The target is a KTSC domain-containing protein from an Acidobacteriaceae bacterium.

Target sequence: MHWRRLDSSVFRCAKYTDAERILYLLFRRGELYSYFGFPPRQYRDFLAADSQGQYFSQHIRGRFPYKHLSRRRPPRKPE

Starting binder sequence: SEEEEREFVERLRRKAKNHPPLLLQLLVYEIEEEVGGDEEETDRRALAAMRLVDAEEEEAARRAAEEAAQ

Folding the sequences together gives this model.
Amino acid sequence: MHWRRLDSSVFRCAKYTDAERILYLLFRRGELYSYFGFPPRQYRDFLAADSQGQYFSQHIRGRFPYKHLSRRRPPRKPE
Amino acid sequence: SEEEEREFVERLRRKAKNHPPLLLQLLVYEIEEEVGGDEEETDRRALAAMRLVDAEEEEAARRAAEEAAQ
């Protein structure tokens, strides 16, 4: 219920709850990040944005404490 | 088979150390490998598995809250 598939060329899925205020982003490249102290209003704006990738670059990247959550990951197949 | 799917998900839950965001990452990776890169099928299966895991976590949280309120 908390994970959503995103219609985005950059992101695959997102998870967010108002109570936690942590934005989890699964990138289409396979990387997983968490962003802390993320306001509920900004999550709604992110979901409504014409481009989630552009919204991320302009409003999220470098503006929130974060963790790279990926464990070991084998190389992906070439496309 | 439903039994094989449960075993698969449980194995990945142990690899993710019962951390649901990491579980989703592992599900996507493993399923995509299995289905030969079919992204739509991968996402459908991975999210279906996460819905079951989320339901289990919600039920466990509900039970814990009931016990704390006694």

All structures here were modelled, and the effects on binding were predicted from those models rather than measured.

## Design 1: position 61

The replacement was A to R at position 61, in the binder's third helix, where the alanine had no regular contact with the target. With arginine there, the modelled complex seemed just as tightly bound, and the starting design remained the parent. The longer side chain found no partner either, probably because it lay too far from the target.

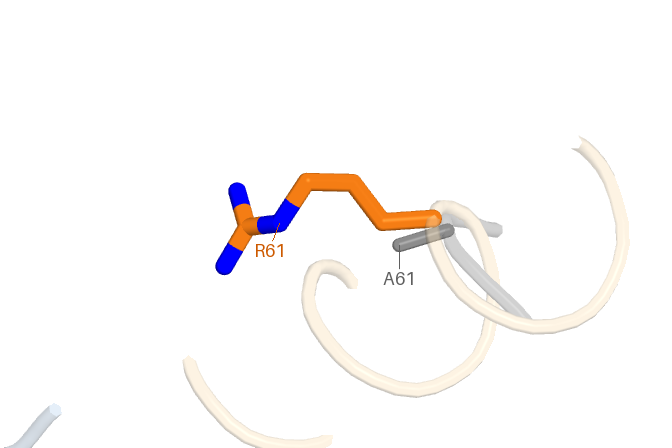
A to R at binder position 61, with the old side chain gray and the new one orange; target residues, blue in these close-ups, are too distant to be drawn. Each close-up shows one of several predicted models, with close polar atoms joined by dashes; a bond that most other predictions lack is treated as absent in the text.

## Design 2: position 67

E to A at position 67 removed a charge near the end of the third helix, away from the interface. Per the model, binding moved neither up nor down, and the parent was kept. The alanine also stayed clear of the target, so the charge apparently mattered little here.

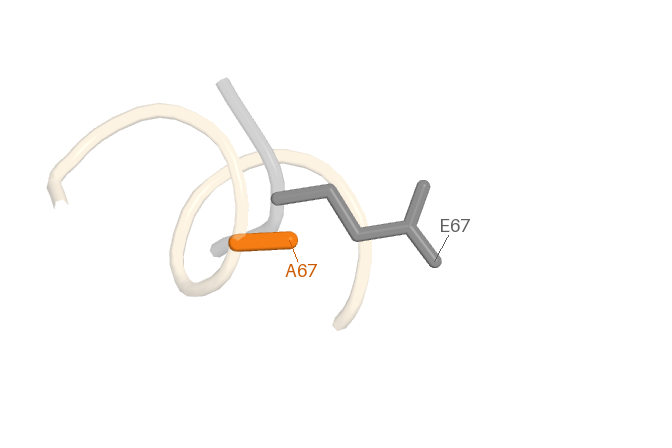
E to A at binder position 67, with no target residue near enough to draw.

## Design 3: position 40

E to D at position 40 shortened an acid in the third helix that only brushed the target's R5. The prediction was that the target would be held equally tightly, so the replacement was not adopted. The aspartate did form a salt bridge with R5. That arginine already paired with the binder's D43, which may explain why another partner added little.

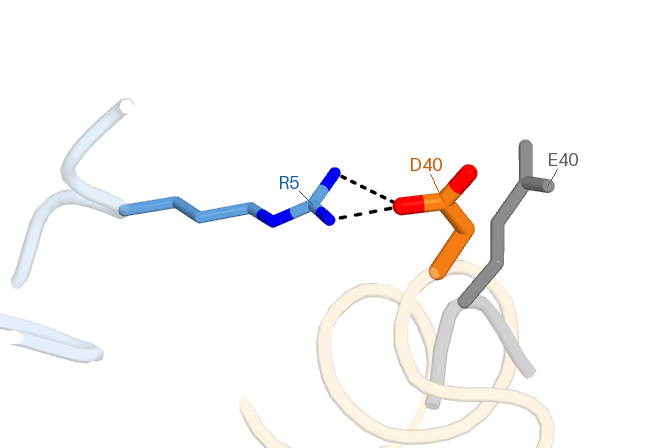
E to D at binder position 40, beside the target's R5.

## Design 4: position 21

P to S at position 21 replaced a proline near the start of the second helix that rested against the target's W3 and Y24. With serine, the complex seemed more loosely bound in the model, and the parent stayed. No reliable binding arrangement emerged. Proline offers aromatic rings a rigid, nonpolar surface, which a small polar serine probably could not supply.

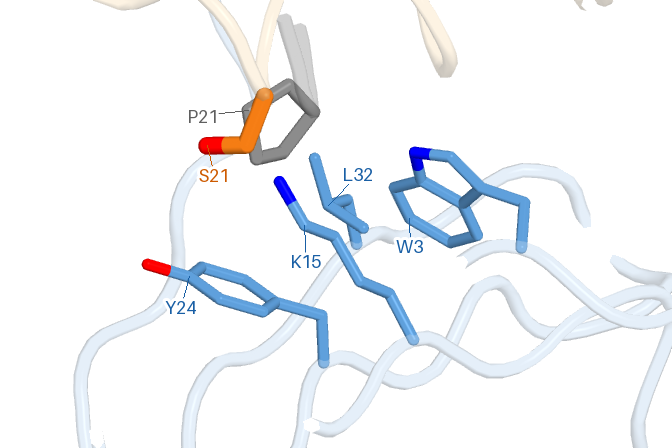
P to S at binder position 21, overlaid on the parent's pose, with the target's W3, K15, Y24 and L32.

## Design 5: position 19

H to N at position 19 changed the loop leading into the second helix, where the histidine grazed the target's L69. Predicted binding moved downward, and the replacement was dropped. The model could not place this binder with confidence. So light a contact hardly explains the loss, though the histidine may have helped shape the loop.

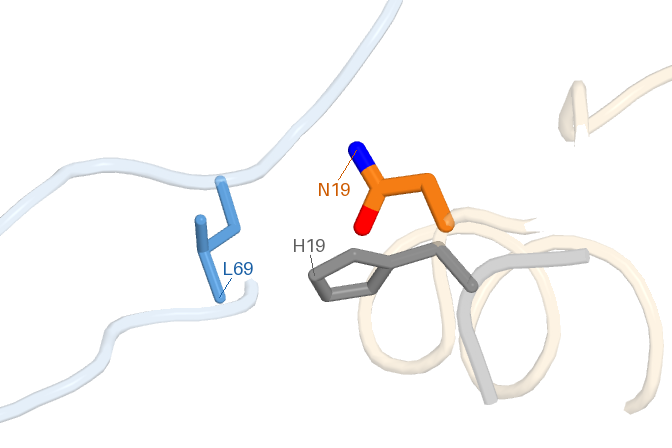
H to N at binder position 19, overlaid on the parent's pose, near the target's L69.

## Design 6: position 47

L to E at position 47 put an acid in the third helix where leucine had lain against the target's W3 and R5. The target was predicted to be held much more tightly, and this design became the parent.

The glutamate itself only skimmed R5, but the binder shifted on the target. Binder V28 gained contact with target L26, and binder E33 formed salt bridges with target R73 and R76. Binder L24 lost its packing against target C13, as did binder D43 against target R12. A negative charge likely suited this arginine-rich surface, although the benefit may have come as much from the new seating as from any direct attraction.

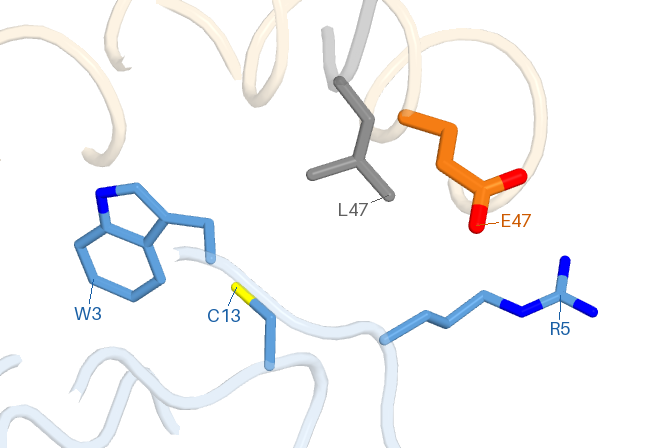
L to E at binder position 47, with the target's W3, R5 and C13.

## Design 7: position 42

T to I at position 42 exchanged a hydroxyl for more hydrocarbon at a third-helix site that leaned on the target's R12. The modelled complex seemed just as tightly bound, leaving design 6 as the parent. Isoleucine kept the R12 contact, while binder V28, Y29 and D54 lost packing against target R12, R73 and M1, respectively. Both side chains branch close to the backbone and may have offered R12 a similar surface.

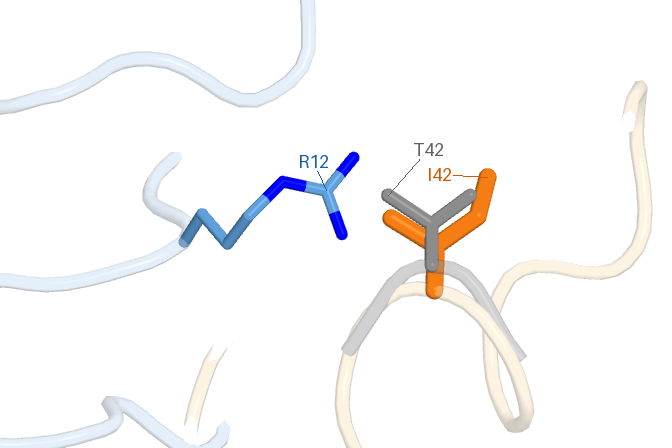
T to I at binder position 42, against the target's R12.

## Design 8: position 58

E to Q at position 58 neutralized a third-helix residue that had no lasting hold on the target. Per the model, binding went neither up nor down, and the parent was unchanged. Glutamine made no regular contact either, and binder E33 lost its salt bridge to target R76. Neither that bridge nor the charge at position 58 appeared essential.

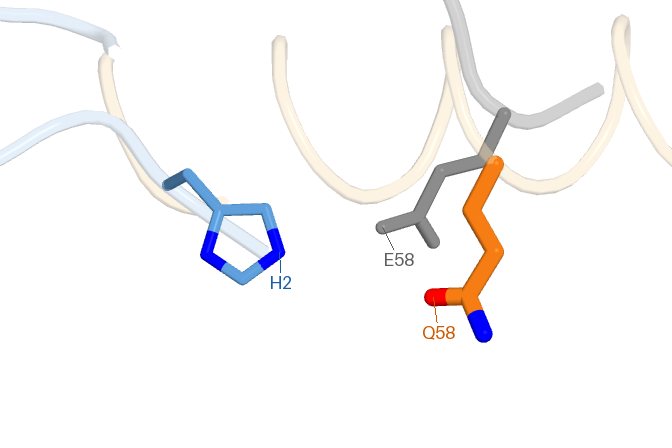
E to Q at binder position 58, near the target's H2.

## Design 9: position 32

E to Y at position 32 replaced a second-helix glutamate that formed salt bridges with the target's R12 and R73. The target was predicted to be held far more weakly, and the replacement was set aside. The model settled on no dependable pose. A bulky, neutral ring probably could not stand in for an acid that paired with both arginines.

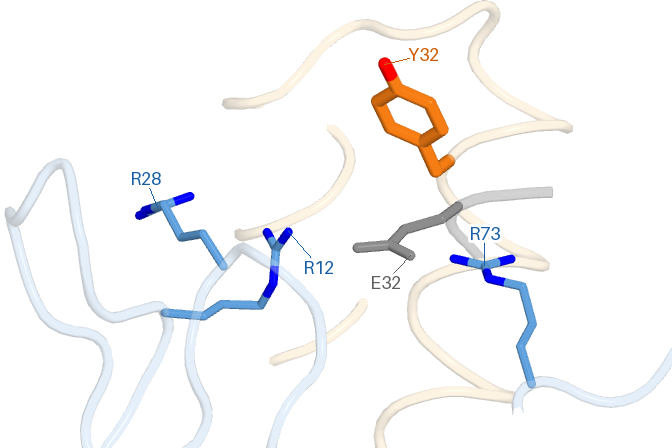
E to Y at binder position 32, overlaid on the parent's pose, with the target's R12, R28 and R73.

## Design 10: position 21

P to M at position 21 put a long, flexible, nonpolar side chain where proline met the target's W3 and Y24. The computed complex seemed more loosely bound, so design 6 remained the parent.

Methionine kept target Y24 but traded W3 for K15. Binder R51 gained a hydrogen bond to the backbone of target W3, while binder V28, E33 and T42 lost their contacts with target L26, R73 and R12, respectively. Taken with the serine result, this suggested that the site favored proline's compact ring, and that hydrophobicity alone was not enough.

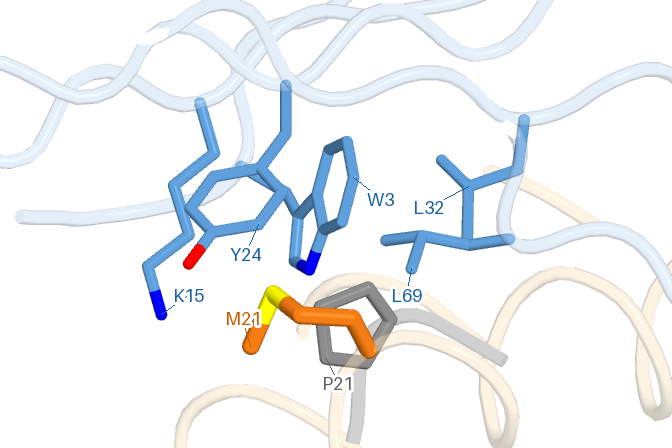
P to M at binder position 21, with the target's W3, K15, Y24, L32 and L69.

## Design 11: position 25

Q to Y at position 25 changed a well-connected residue of the second helix. The glutamine had touched the target's L26 and L32 and made hydrogen bonds to its S70 and the backbone of its G30. Predicted binding moved upward, and this design became the parent.

Tyrosine gave up those hydrogen bonds and the L26 contact, lying instead against target L32 and S70. Binder R51 gained a hydrogen bond to the backbone of target W3, and binder V28 lost contact with target R12. The broad ring probably covered this partly nonpolar patch better, while the lost hydrogen bonds may have been worth little in competition with water.

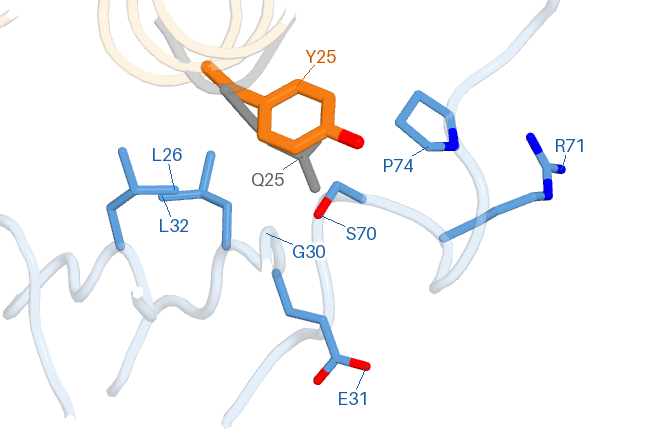
Q to Y at binder position 25, with target residues including L26, G30, L32 and S70.

## Design 12: position 58

E to N at position 58 placed a shorter, neutral side chain where the glutamate still had no consistent target partner. The model indicated that the target would be held equally tightly, and design 11 stayed the parent. Asparagine made a hydrogen bond to the target's H2, but such a bond at the edge of an interface may do little more than replace one to water.

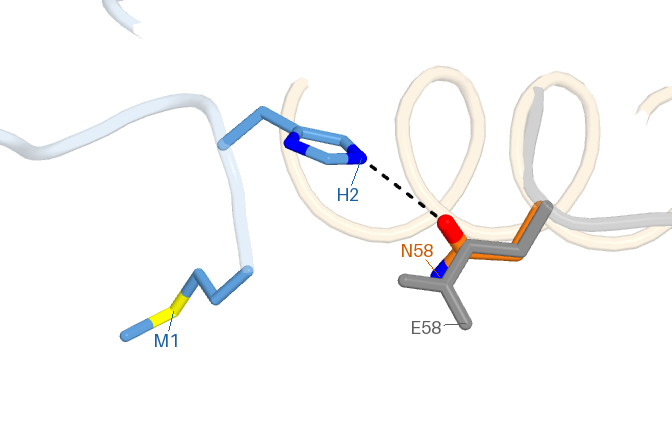
E to N at binder position 58, with the target's M1 and H2.

## Design 13: position 21

P to S at position 21 was now made in the parent carrying Y25 and E47, whose proline still sat against the target's W3 and Y24. The modelled complex seemed far more loosely bound, and the proline was retained. Serine reached Y24 but not W3. Binder E57 also moved away from the like-charged target E20, a relief that evidently did not compensate. Methionine had lost W3 too, pointing to proline's fit against that ring as the likely requirement.

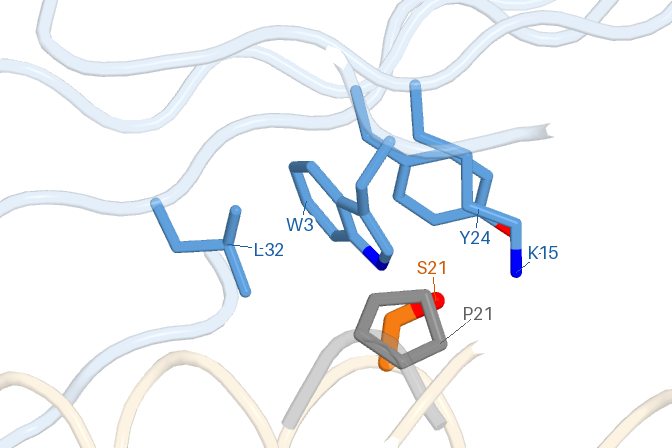
P to S at binder position 21, with the target's W3, K15, Y24 and L32.

## Design 14: position 25

Y to G at position 25 removed the side chain lying against the target's L32 and S70. Per the model, binding fell steeply, and the tyrosine was kept. The binder's placement became uncertain. Glycine left nothing to cover the patch and may also have loosened the second helix. The ordering of tyrosine, glutamine and glycine was consistent with a site that rewarded a broad side chain.

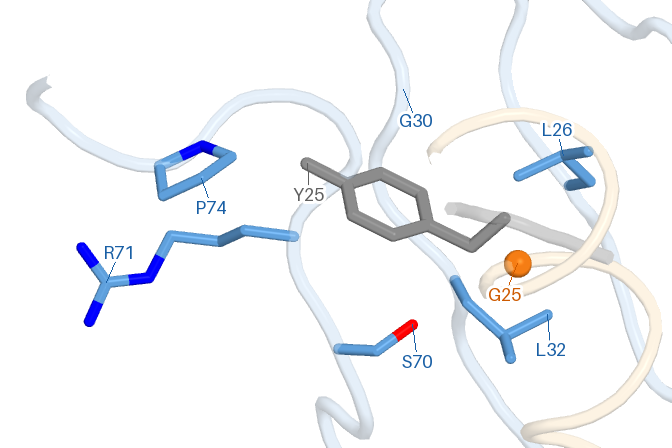
Y to G at binder position 25, with target residues including L26, L32 and S70.

## Design 15: position 47

E to N at position 47 substituted a shorter, neutral side chain for the acid that lightly touched the target's R5. The target was predicted to be held much more weakly, so the glutamate stayed.

Asparagine grazed R5 in the same way. Binder T42 lost contact with target R12, binder R51 lost its hydrogen bond to target W3, and binder E57 drew away from target E20. Since leucine and asparagine both fared much worse than glutamate, the negative charge probably mattered even without a steady salt bridge, although side-chain length and asparagine's poor fit to helices may also have contributed.

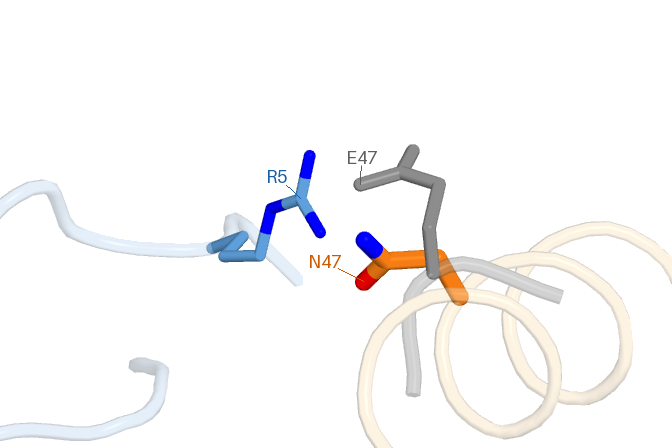
E to N at binder position 47, near the target's R5.

## Design 16: position 15

K to G at position 15 changed the binder's first helix, at a lysine that did not regularly meet the target. With glycine, the computed complex seemed far more loosely bound, and the parent stood. No trustworthy pose was found. Target contacts did not explain this, but glycine may have destabilized the helix and with it the binder's fold.

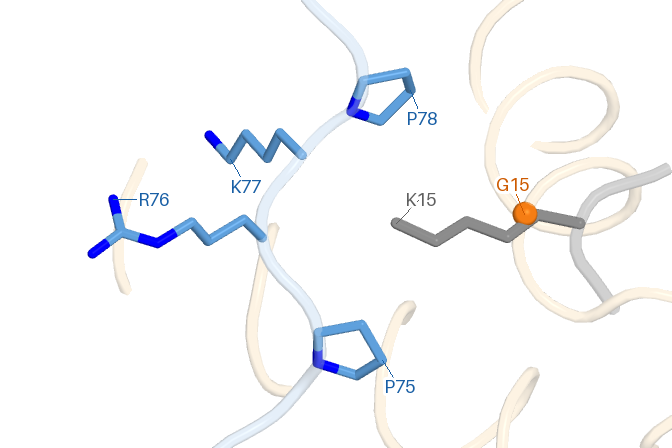
K to G at binder position 15, overlaid on the parent's pose, with the target's P75, R76, K77 and P78.

## Design 17: position 22

L to I at position 22 swapped isomers at a second-helix site in glancing contact with the target's L32 and L69. Predicted binding moved sharply downward, and the leucine was kept. The model gave no clear placement for the binder. The light contacts did not account for so large a change; isoleucine's branch next to the backbone may have crowded the start of the helix.

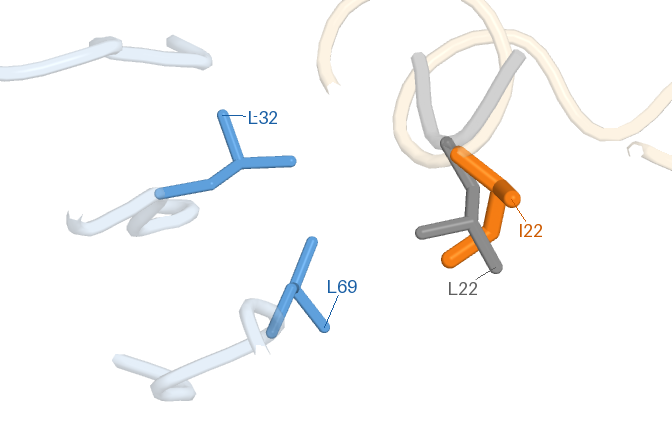
L to I at binder position 22, with the target's L32 and L69.

## Design 18: position 58

E to W at position 58 introduced a large aromatic ring where the glutamate made no sustained target contact. The model indicated that the target would be held far more weakly, and the replacement was not carried forward. The complex had no well-defined arrangement. Because glutamine and asparagine were tolerated, the likelier cause was bulk or hydrophobicity near the target's N-terminus rather than loss of charge.

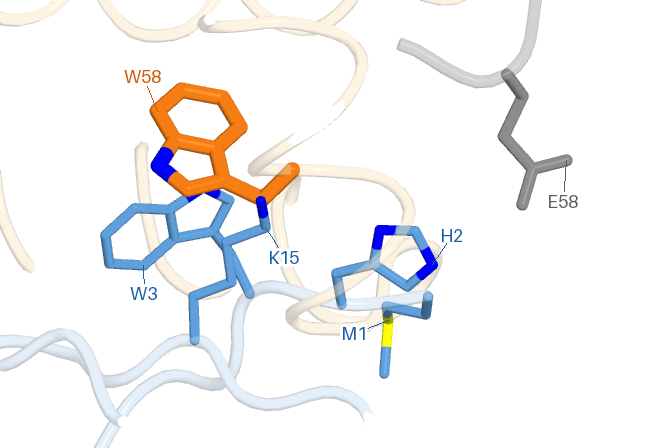
E to W at binder position 58, overlaid on the parent's pose, with the target's M1, H2, W3 and K15.

## The resulting binder

Design 11 was the best overall, carrying L to E at position 47 and Q to Y at position 25. It was predicted to bind far better than the starting design, with a confidently modelled interface.

Final binder sequence: SEEEEREFVERLRRKAKNHPPLLLYLLVYEIEEEVGGDEEETDRRAEAAMRLVDAEEEEAARRAAEEAAQ

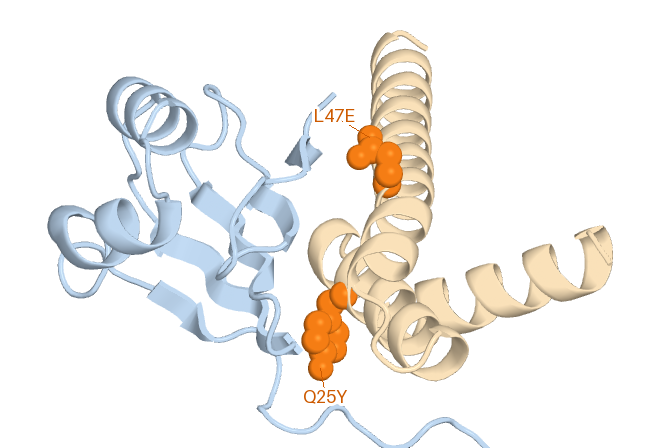
The whole final complex, with the target pale blue, the binder pale orange and the side chains that differ from the start as orange spheres.

## What the target wants

The predictions favored a nonpolar face on the binder's second helix. Its best-supported features were a compact proline at position 21 against target W3 and Y24, and a broad aromatic ring at position 25 against target L32 and S70. Binder L24, V28 and Y29 extended this face to target W3, L26 and P74, respectively, though they were never varied.

Around the target's arginines, the predictions favored acids: binder E32 paired with target R12, and binder E47 lay near target R5. Binder E39 and D43, both untested, bridged target R12 and R28, with D43 also reaching R5. Further along the third helix, binder M50 covered target W3, R5 and C13, R51 and D54 made hydrogen bonds to the target's N-terminal backbone, and E57 paired with target K15. These too were not varied.

The predictions argued against replacing the binder's P21, neutralizing E32 or E47, and putting glycine at helical positions 15 or 25. They also disfavored asparagine at 19, isoleucine at 22 and tryptophan at 58, so little direct contact did not make a position safe to change. The replacements tried at 40, 42, 61 and 67, and the amides at 58, were tolerated, but even those that added a salt bridge or hydrogen bond brought no predicted gain.